Designing a minibinder against Peptidase M54

The target is bacterial Peptidase M54: MIRVVTLDPFDDKQLAKFNRTLYTAFGVGSEHSDSVEVPAGMSEPLDAEKLIDEVKGIRSYKDDKVLLLTTRKLKDRELPSGVAPTAGFARQGKDRAILTIAPHKDLESAFKAVSRHALHQLGHLWELHHCLDPRCSMYPPWTPSFAQGEAIFCTFCREKSEQKIRLAKS

The starting binder is: SNMGFLTKEVRPLFSKLQDLVKKDPEDKEGIIRQFKELSKDVKDPVSKAQVALILYLLEEEGPAFVEYVLAQ

This is the structural model for those sequences.
Amino acid sequence: MIRVVTLDPFDDKQLAKFNRTLYTAFGVGSEHSDSVEVPAGMSEPLDAEKLIDEVKGIRSYKDDKVLLLTTRKLKDRELPSGVAPTAGFARQGKDRAILTIAPHKDLESAFKAVSRHALHQLGHLWELHHCLDPRCSMYPPWTPSFAQGEAIFCTFCREKSEQKIRLAKS
Amino acid sequence: SNMGFLTKEVRPLFSKLQDLVKKDPEDKEGIIRQFKELSKDVKDPVSKAQVALILYLLEEEGPAFVEYVLAQ
Repeated sequence: MIRVVTLDPFDDKQLAKFNRTLYTAFGVGSEHSDSVEVPAGMSEPLDAEKLIDEVKGIRSYKDDKVLLLTTRKLKDRELPSGVAPTAGFARQGKDRAILTIAPHKDLESAFKAVSRHALHQLGHLWELHHCLDPRCSMYPPWTPSFAQGEAIFCTFCREKSEQKIRLAKS
Repeated sequence: SNMGFLTKEVRPLFSKLQDLVKKDPEDKEGIIRQFKELSKDVKDPVSKAQVALILYLLEEEGPAFVEYVLAQ
């Protein structure tokens, strides 16, 4: 199951639409399961790696994927070629991801970009690697055009995600 | 999927990269060095951007992503 965990207030109708999009993409149940606080002492821009490790009060079971959702800015990513903005983070094959809707004010205005970033980060949790196909949500997300693309996988990444999800259930 | 999104200039270079990775998948630095040499004369700006992206992914994710595309 995908568990969407909010770190800030979100509109319930917009969250319901977002969860339906995740269900359509992965064929796995998705729900808003918890609202928790960012740990004391953390300030914007948030450190995505620390948040994933330090957030408490999340109810999850074996094989659940947790998607932390915030309105606050995440720290920029340091790359060999320079610093790039960060919309989300996930460790390959692990069980927690984080996503921000910043700089958008709500899920409605961010929906297209945030949906694509959600597929990207959850894809990493299900062991998908970066794809060179710019139409695929596994295309590197720090590229300028990523946020304007559709929330889809190419055929290879879609089939791979279905396989990984099936194996996790067995 | 296939490599249709790669430019005509980069597509044969990526195929050679796949061969390098098959030969010695653990030699990350050697693979990067050889791909830089193979791609040194790329002139087209879009092709240069694709080469830069491939080099970035080789460095950050290692050669395994190349085999991932081949699994198609």

All structures, and the effect of every mutation on binding, are computed predictions rather than measurements.

Mutant 1. Introduced into the binder, P63E and A64S give a predicted affinity that is greatly improved. Both positions lie in helix 4, and neither starts with a steady target contact. The new S64 hydrogen-bonds to target H129, which alanine's methyl group cannot do, while E63 stays off the interface. The binder also shifts: its E67 forms a salt bridge with target K160, its E61 reaches target H129, and its Y68 moves from target H129 to C131. Binder Y56 and Q72 let go of target L79 and F156, respectively. The serine is a plausible cause of the gain, but the two mutations are not tested apart. This mutant becomes the running best.

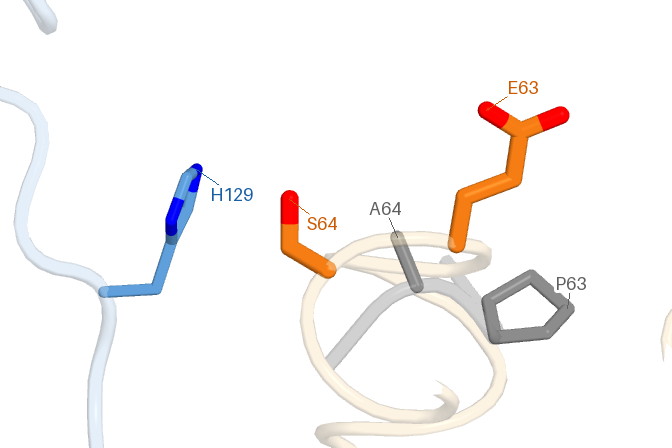
A64S and P63E beside target H129, with old side chains in gray, new ones in orange and target residues in blue. In every panel, a dashed line is a polar contact in that particular model; the discussion ignores those that don't recur across predictions.

Mutant 2. The prediction is that E61T and F65W together leave binding about unchanged. In the loop before helix 4, binder E61 hydrogen-bonds to the side chain and backbone of target H130, whereas the shorter threonine only rests against target H129. In helix 4, F65 lies against target L132, but tryptophan finds no lasting contact. Binder E67 gains a contact with target F156. Either the lost interactions are dispensable or something offsets them. Neither mutation is kept.

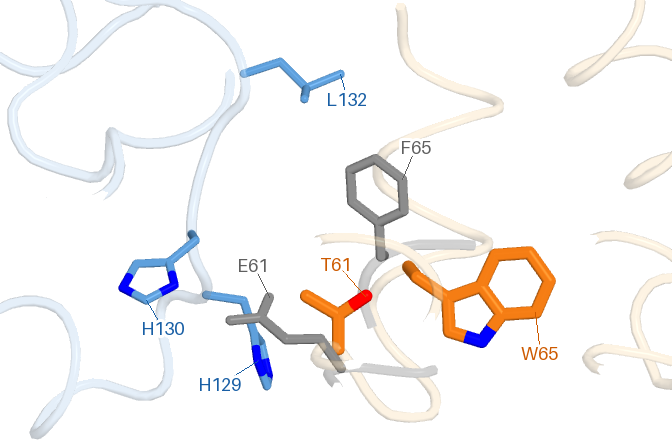
E61T and F65W with target H129, H130 and L132.

Mutant 3. When you put F5V and F14Y into the binder, modelled affinity for the target falls sharply. F5, in the loop near the binder's N terminus, spans target L132, D133 and P134, and the smaller valine no longer reaches L132. In helix 1, Y14 still meets that leucine as F14 did, but brings a hydroxyl into nonpolar surroundings. Binder E61 also loses touch with target H129. Either mutation could be responsible, and the running best stands.

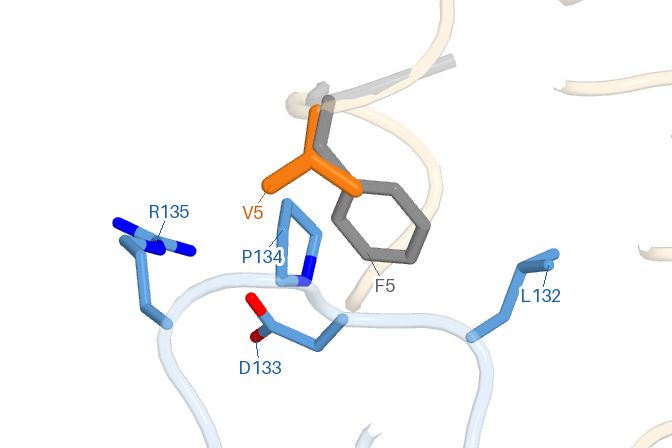
F5V with target L132, D133, P134 and R135.

Mutant 4. Looking at F65D, the computed binding verdict is strongly unfavorable. The ring that lay on target L132 gives way to an aspartate that only grazes target H129. The binder shifts, its E60 gaining a hydrogen bond to target H130 as its E61 loses one. Tryptophan also gave up the L132 contact in mutant 2 at no net cost, so the likelier problem is a small, charged group where a large hydrophobic one sat. The mutation is dropped.

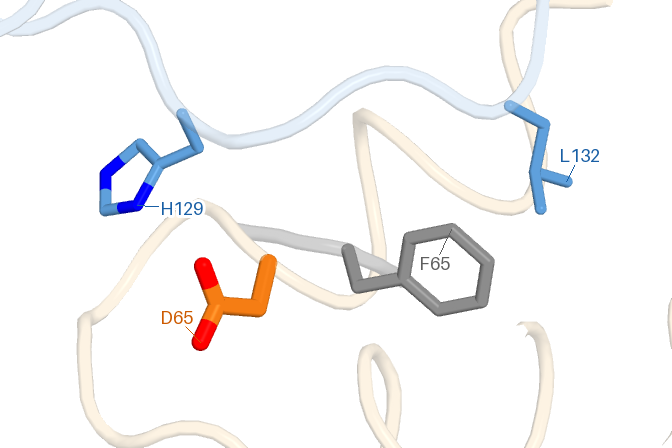
F65D with target H129 and L132.

Mutant 5. Introduced together, R33K and G62Y give an affinity that is predicted to improve. Neither position 33 in helix 2 nor position 62 in helix 4 holds a steady target contact, before or after. Elsewhere, binder E67 picks up target F156, while hydrogen bonds from binder S64 to target H129 and from binder Y68 to the backbone of target L132 disappear. These contacts do not explain the gain. Both mutations enter the running best.

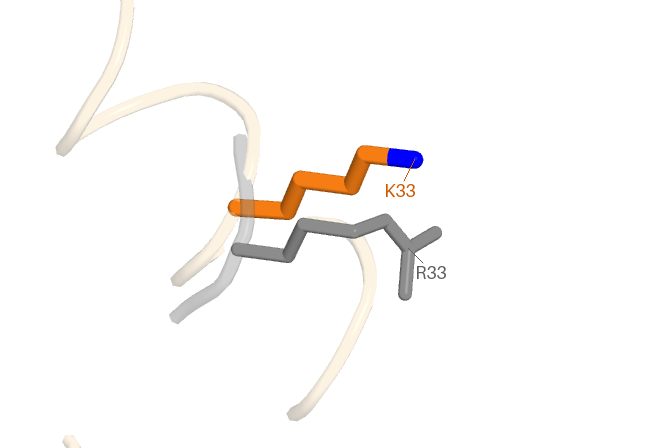
R33K, with no target residue near enough to draw.

Mutant 6. The expectation is that L6E and I54M weaken binding. Binder L6, in the N-terminal loop, just brushes target L132, and glutamate loses even that. In helix 3, methionine contacts the same leucine as I54 did. A charge near this hydrophobic cluster may be costly, or flexible methionine may fit less snugly than branched isoleucine. The running best is unchanged.

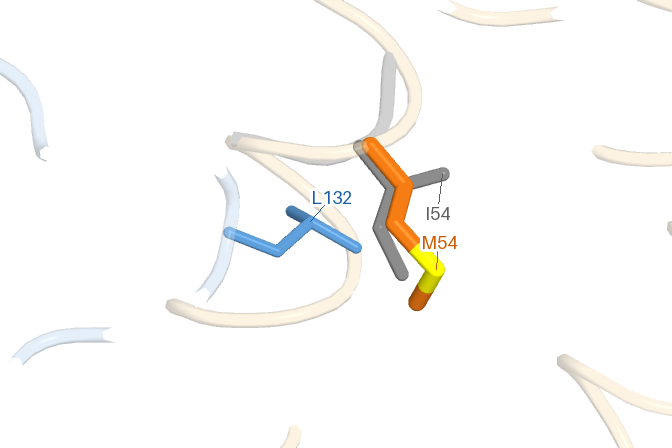
I54M with target L132.

Mutant 7. When you put E61K and E67R into the binder, predicted affinity falls. Both reverse a charge. K61 gives up the hydrogen bonds to target H130 and sits near target R77, another positive residue. R67 lies against target H129, having lost the salt bridge to target K160 and the contact with F156. Binder S64 and Y68 recover their hydrogen bonds, though Y68 leaves target F156. The nearby basic target residues probably make positive charges a poor match, but the two effects cannot be separated. Neither mutation is carried forward.

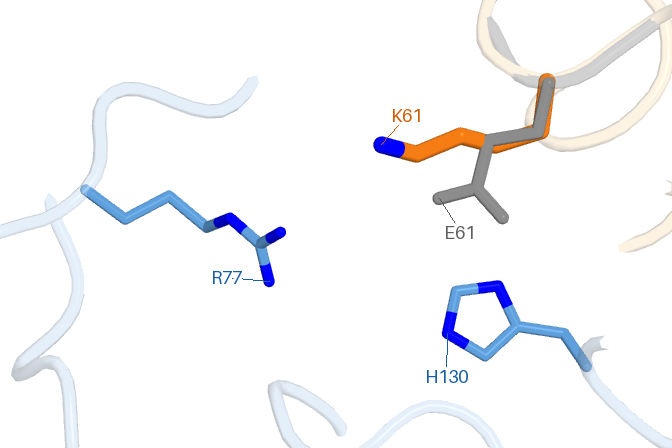
E61K with target R77 and H130, the old binder laid onto the new pose.

Mutant 8. For F5E, the predicted verdict is strongly unfavorable. Glutamate forms a salt bridge with target R135 but abandons the ring's contacts with target L132, D133 and P134, and binder L57 comes away from target H130. This single mutation shows that position 5 matters in its own right. A salt bridge must compete with water, and here it apparently cannot repay the loss of broad aromatic packing. The running best keeps F5.

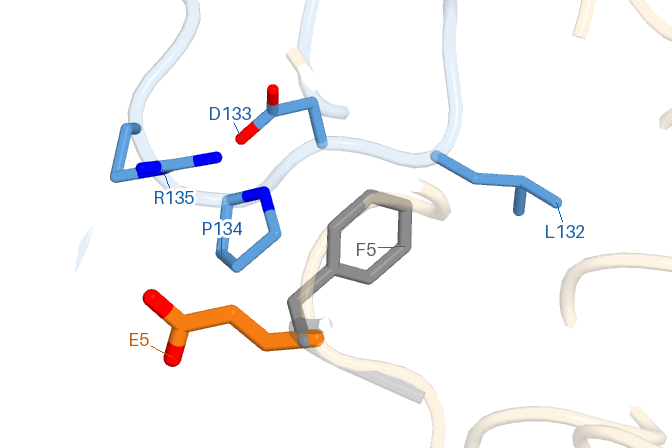
F5E with target L132, D133, P134 and R135.

Mutant 9. Introduced into the binder, F5L and I54K give a computed affinity that is severely compromised. Both original residues contact target L132, but the mutant cannot be placed reliably on the target, so there are no new contacts to read. Leucine lacks the flat face of phenylalanine, and lysine would bring a charge into a hydrophobic cluster. Either could contribute, and both are discarded.

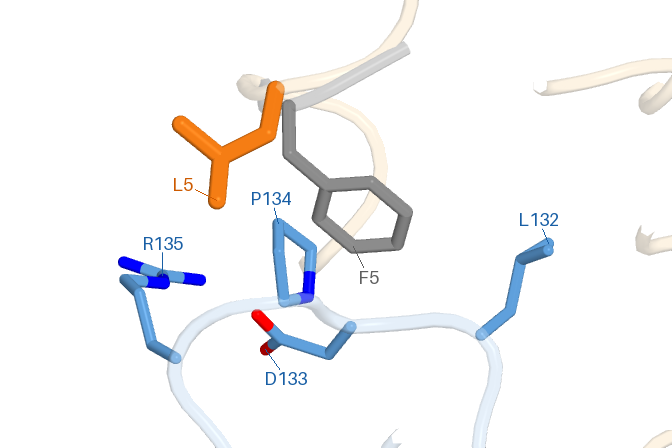
F5L with target L132, D133, P134 and R135, the mutant laid onto the earlier design's pose.

Mutant 10. The prediction is that L57G and E67F weaken binding greatly. Glycine removes the helix 3 side chain that lay on target H130, and it may also loosen the helix. F67 still meets target F156 but cannot form the salt bridge to K160. Nearby, binder L53 loses target L132, and binder E61 loses its hydrogen bond to the backbone of target H130. With both packing and charge pairing disturbed, neither mutation takes sole blame. The running best stands.

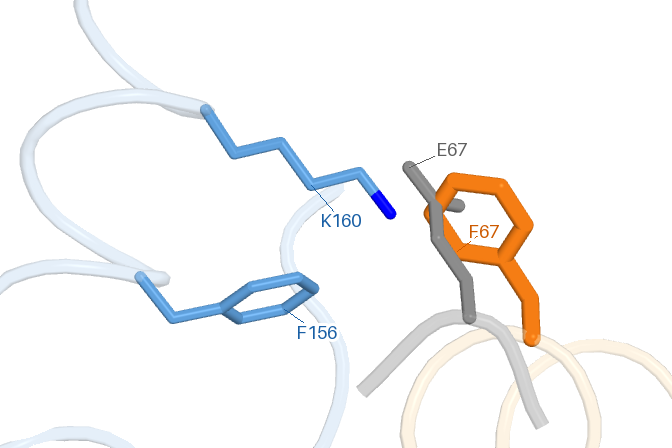
E67F with target F156 and K160.

Mutant 11. When you put F5V and I54L into the binder, expected affinity falls steeply. V5 again retains target D133 and P134 but misses L132, while L54 preserves the isoleucine's contact with that leucine. Binder L57, E61 and E67 also lose some packing. Two poor results sharing F5V point toward the valine, although it is never tested alone. Neither mutation is kept.

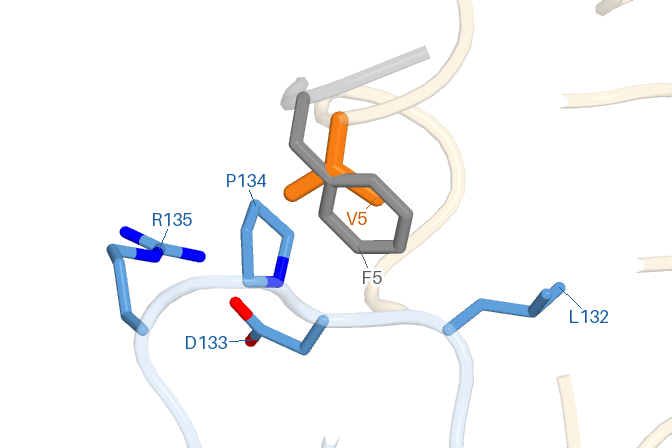
F5V with target L132, D133, P134 and R135.

Mutant 12. Looking at F5D and E61D, the modelled verdict is strongly unfavorable. No trustworthy arrangement of the complex emerges, so any explanation rests on the old contacts. D5 has no ring to cover target L132, D133 and P134, and D61 keeps its charge but may be too short to reach target H130. The running best remains as it is.

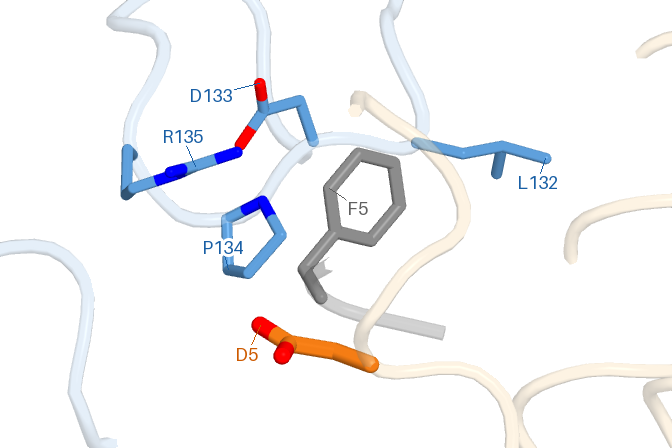
F5D with target L132, D133, P134 and R135.

Mutant 13. Introduced alone, Q50V gives a predicted affinity that is compromised. Q50 in helix 3 makes only glancing contact with target L132. Valine makes no steady contact, and binder L57 slips off target H130. The glutamine may support its neighbors, or valine may suit the helix less well, but the contacts offer only a partial explanation. Q50 stays.

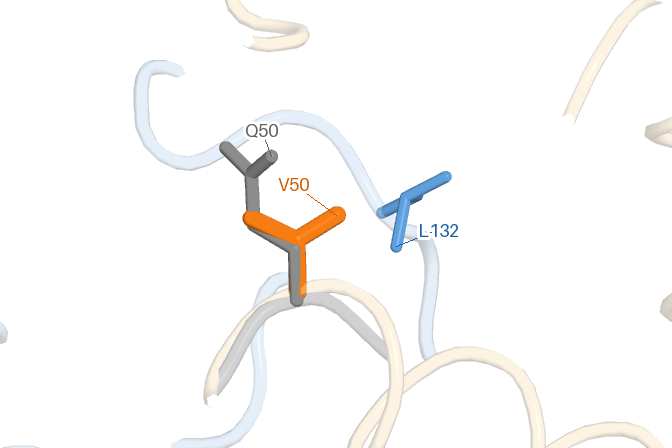
Q50V with target L132.

Mutant 14. The expectation is that V46E strengthens binding. Neither valine nor glutamate at this helix 3 position has a lasting target contact. Elsewhere, binder L57 gains target L132, and binder S64 regains its hydrogen bond to target H129. The benefit therefore seems indirect, perhaps a small change in how the helices sit. V46E joins the running best.

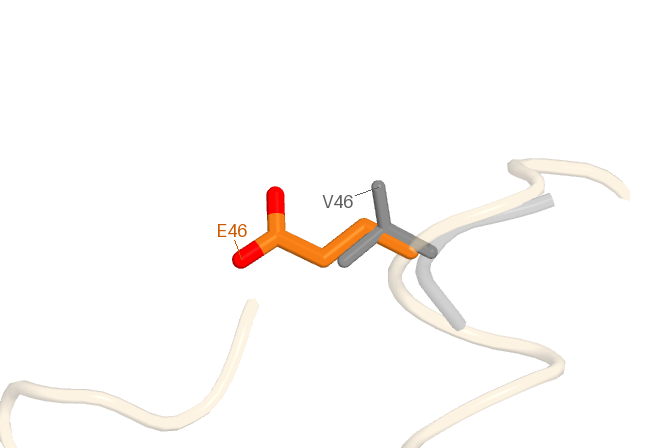
V46E, with no target residue near enough to draw.

Mutant 15. When you put Y62G into the binder, computed affinity falls sharply. Neither residue steadily contacts the target, although binder E67 loses target F156 and binder Y68 regains its hydrogen bond to the backbone of target L132. Because this undoes G62Y while leaving K33 in place, it shows that the tyrosine matters in this design. One inference is that flexible glycine unsettles the start of helix 4. Y62 is retained.

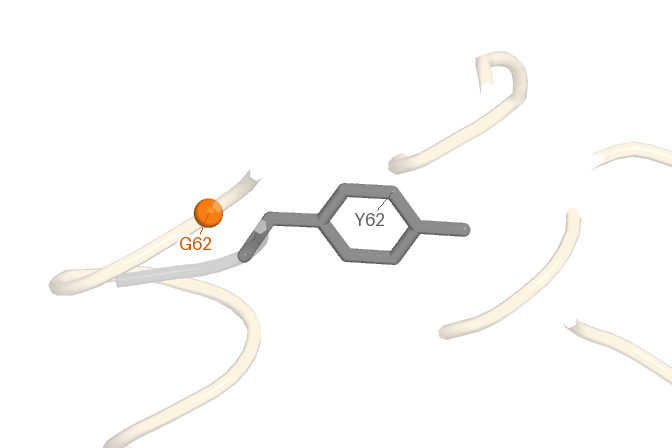
Y62G, with no target residue near enough to draw.

The best design overall is mutant 14, which carries R33K, V46E, G62Y, P63E and A64S and is predicted to bind far better than the starting binder.

Its sequence is: SNMGFLTKEVRPLFSKLQDLVKKDPEDKEGIIKQFKELSKDVKDPESKAQVALILYLLEEEYESFVEYVLAQ

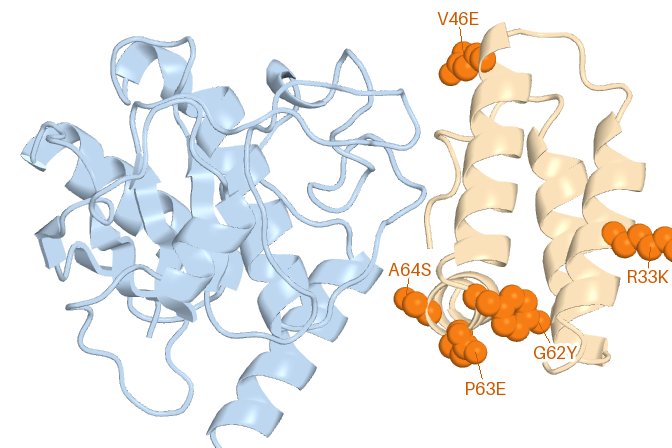
The final complex, with the target in pale blue, the binder in pale orange and side chains that differ from the start as orange spheres.

The predictions favor a hydrophobic enclosure for target L132, built from binder F5, F14, L53, I54, L57, F65 and Y68. Phenylalanine is preferred at position 5, where it also covers target D133 and P134, and every mutant that replaces it fares much worse. At the margins, binder L53 meets target Y139 and P140, binder Y56 meets target P80 and W142, and binder Y68 and A71 meet target F156.

Beside this cluster, the favored design has a small hydrogen-bonding side chain at binder position 64 for target H129, and a glutamate at 67 for target K160. Binder E61 suits target H130, though threonine is tolerated alongside F65W. Away from direct contact, the predictions prefer tyrosine to glycine at binder position 62 and glutamate to valine at 46. They argue against acidic residues at 5 or 65 and valine at 50. Less certainly, since these mutations come in pairs, they also disfavor a charge at 6 or 54, glycine at 57, and positive charges at 61 and 67.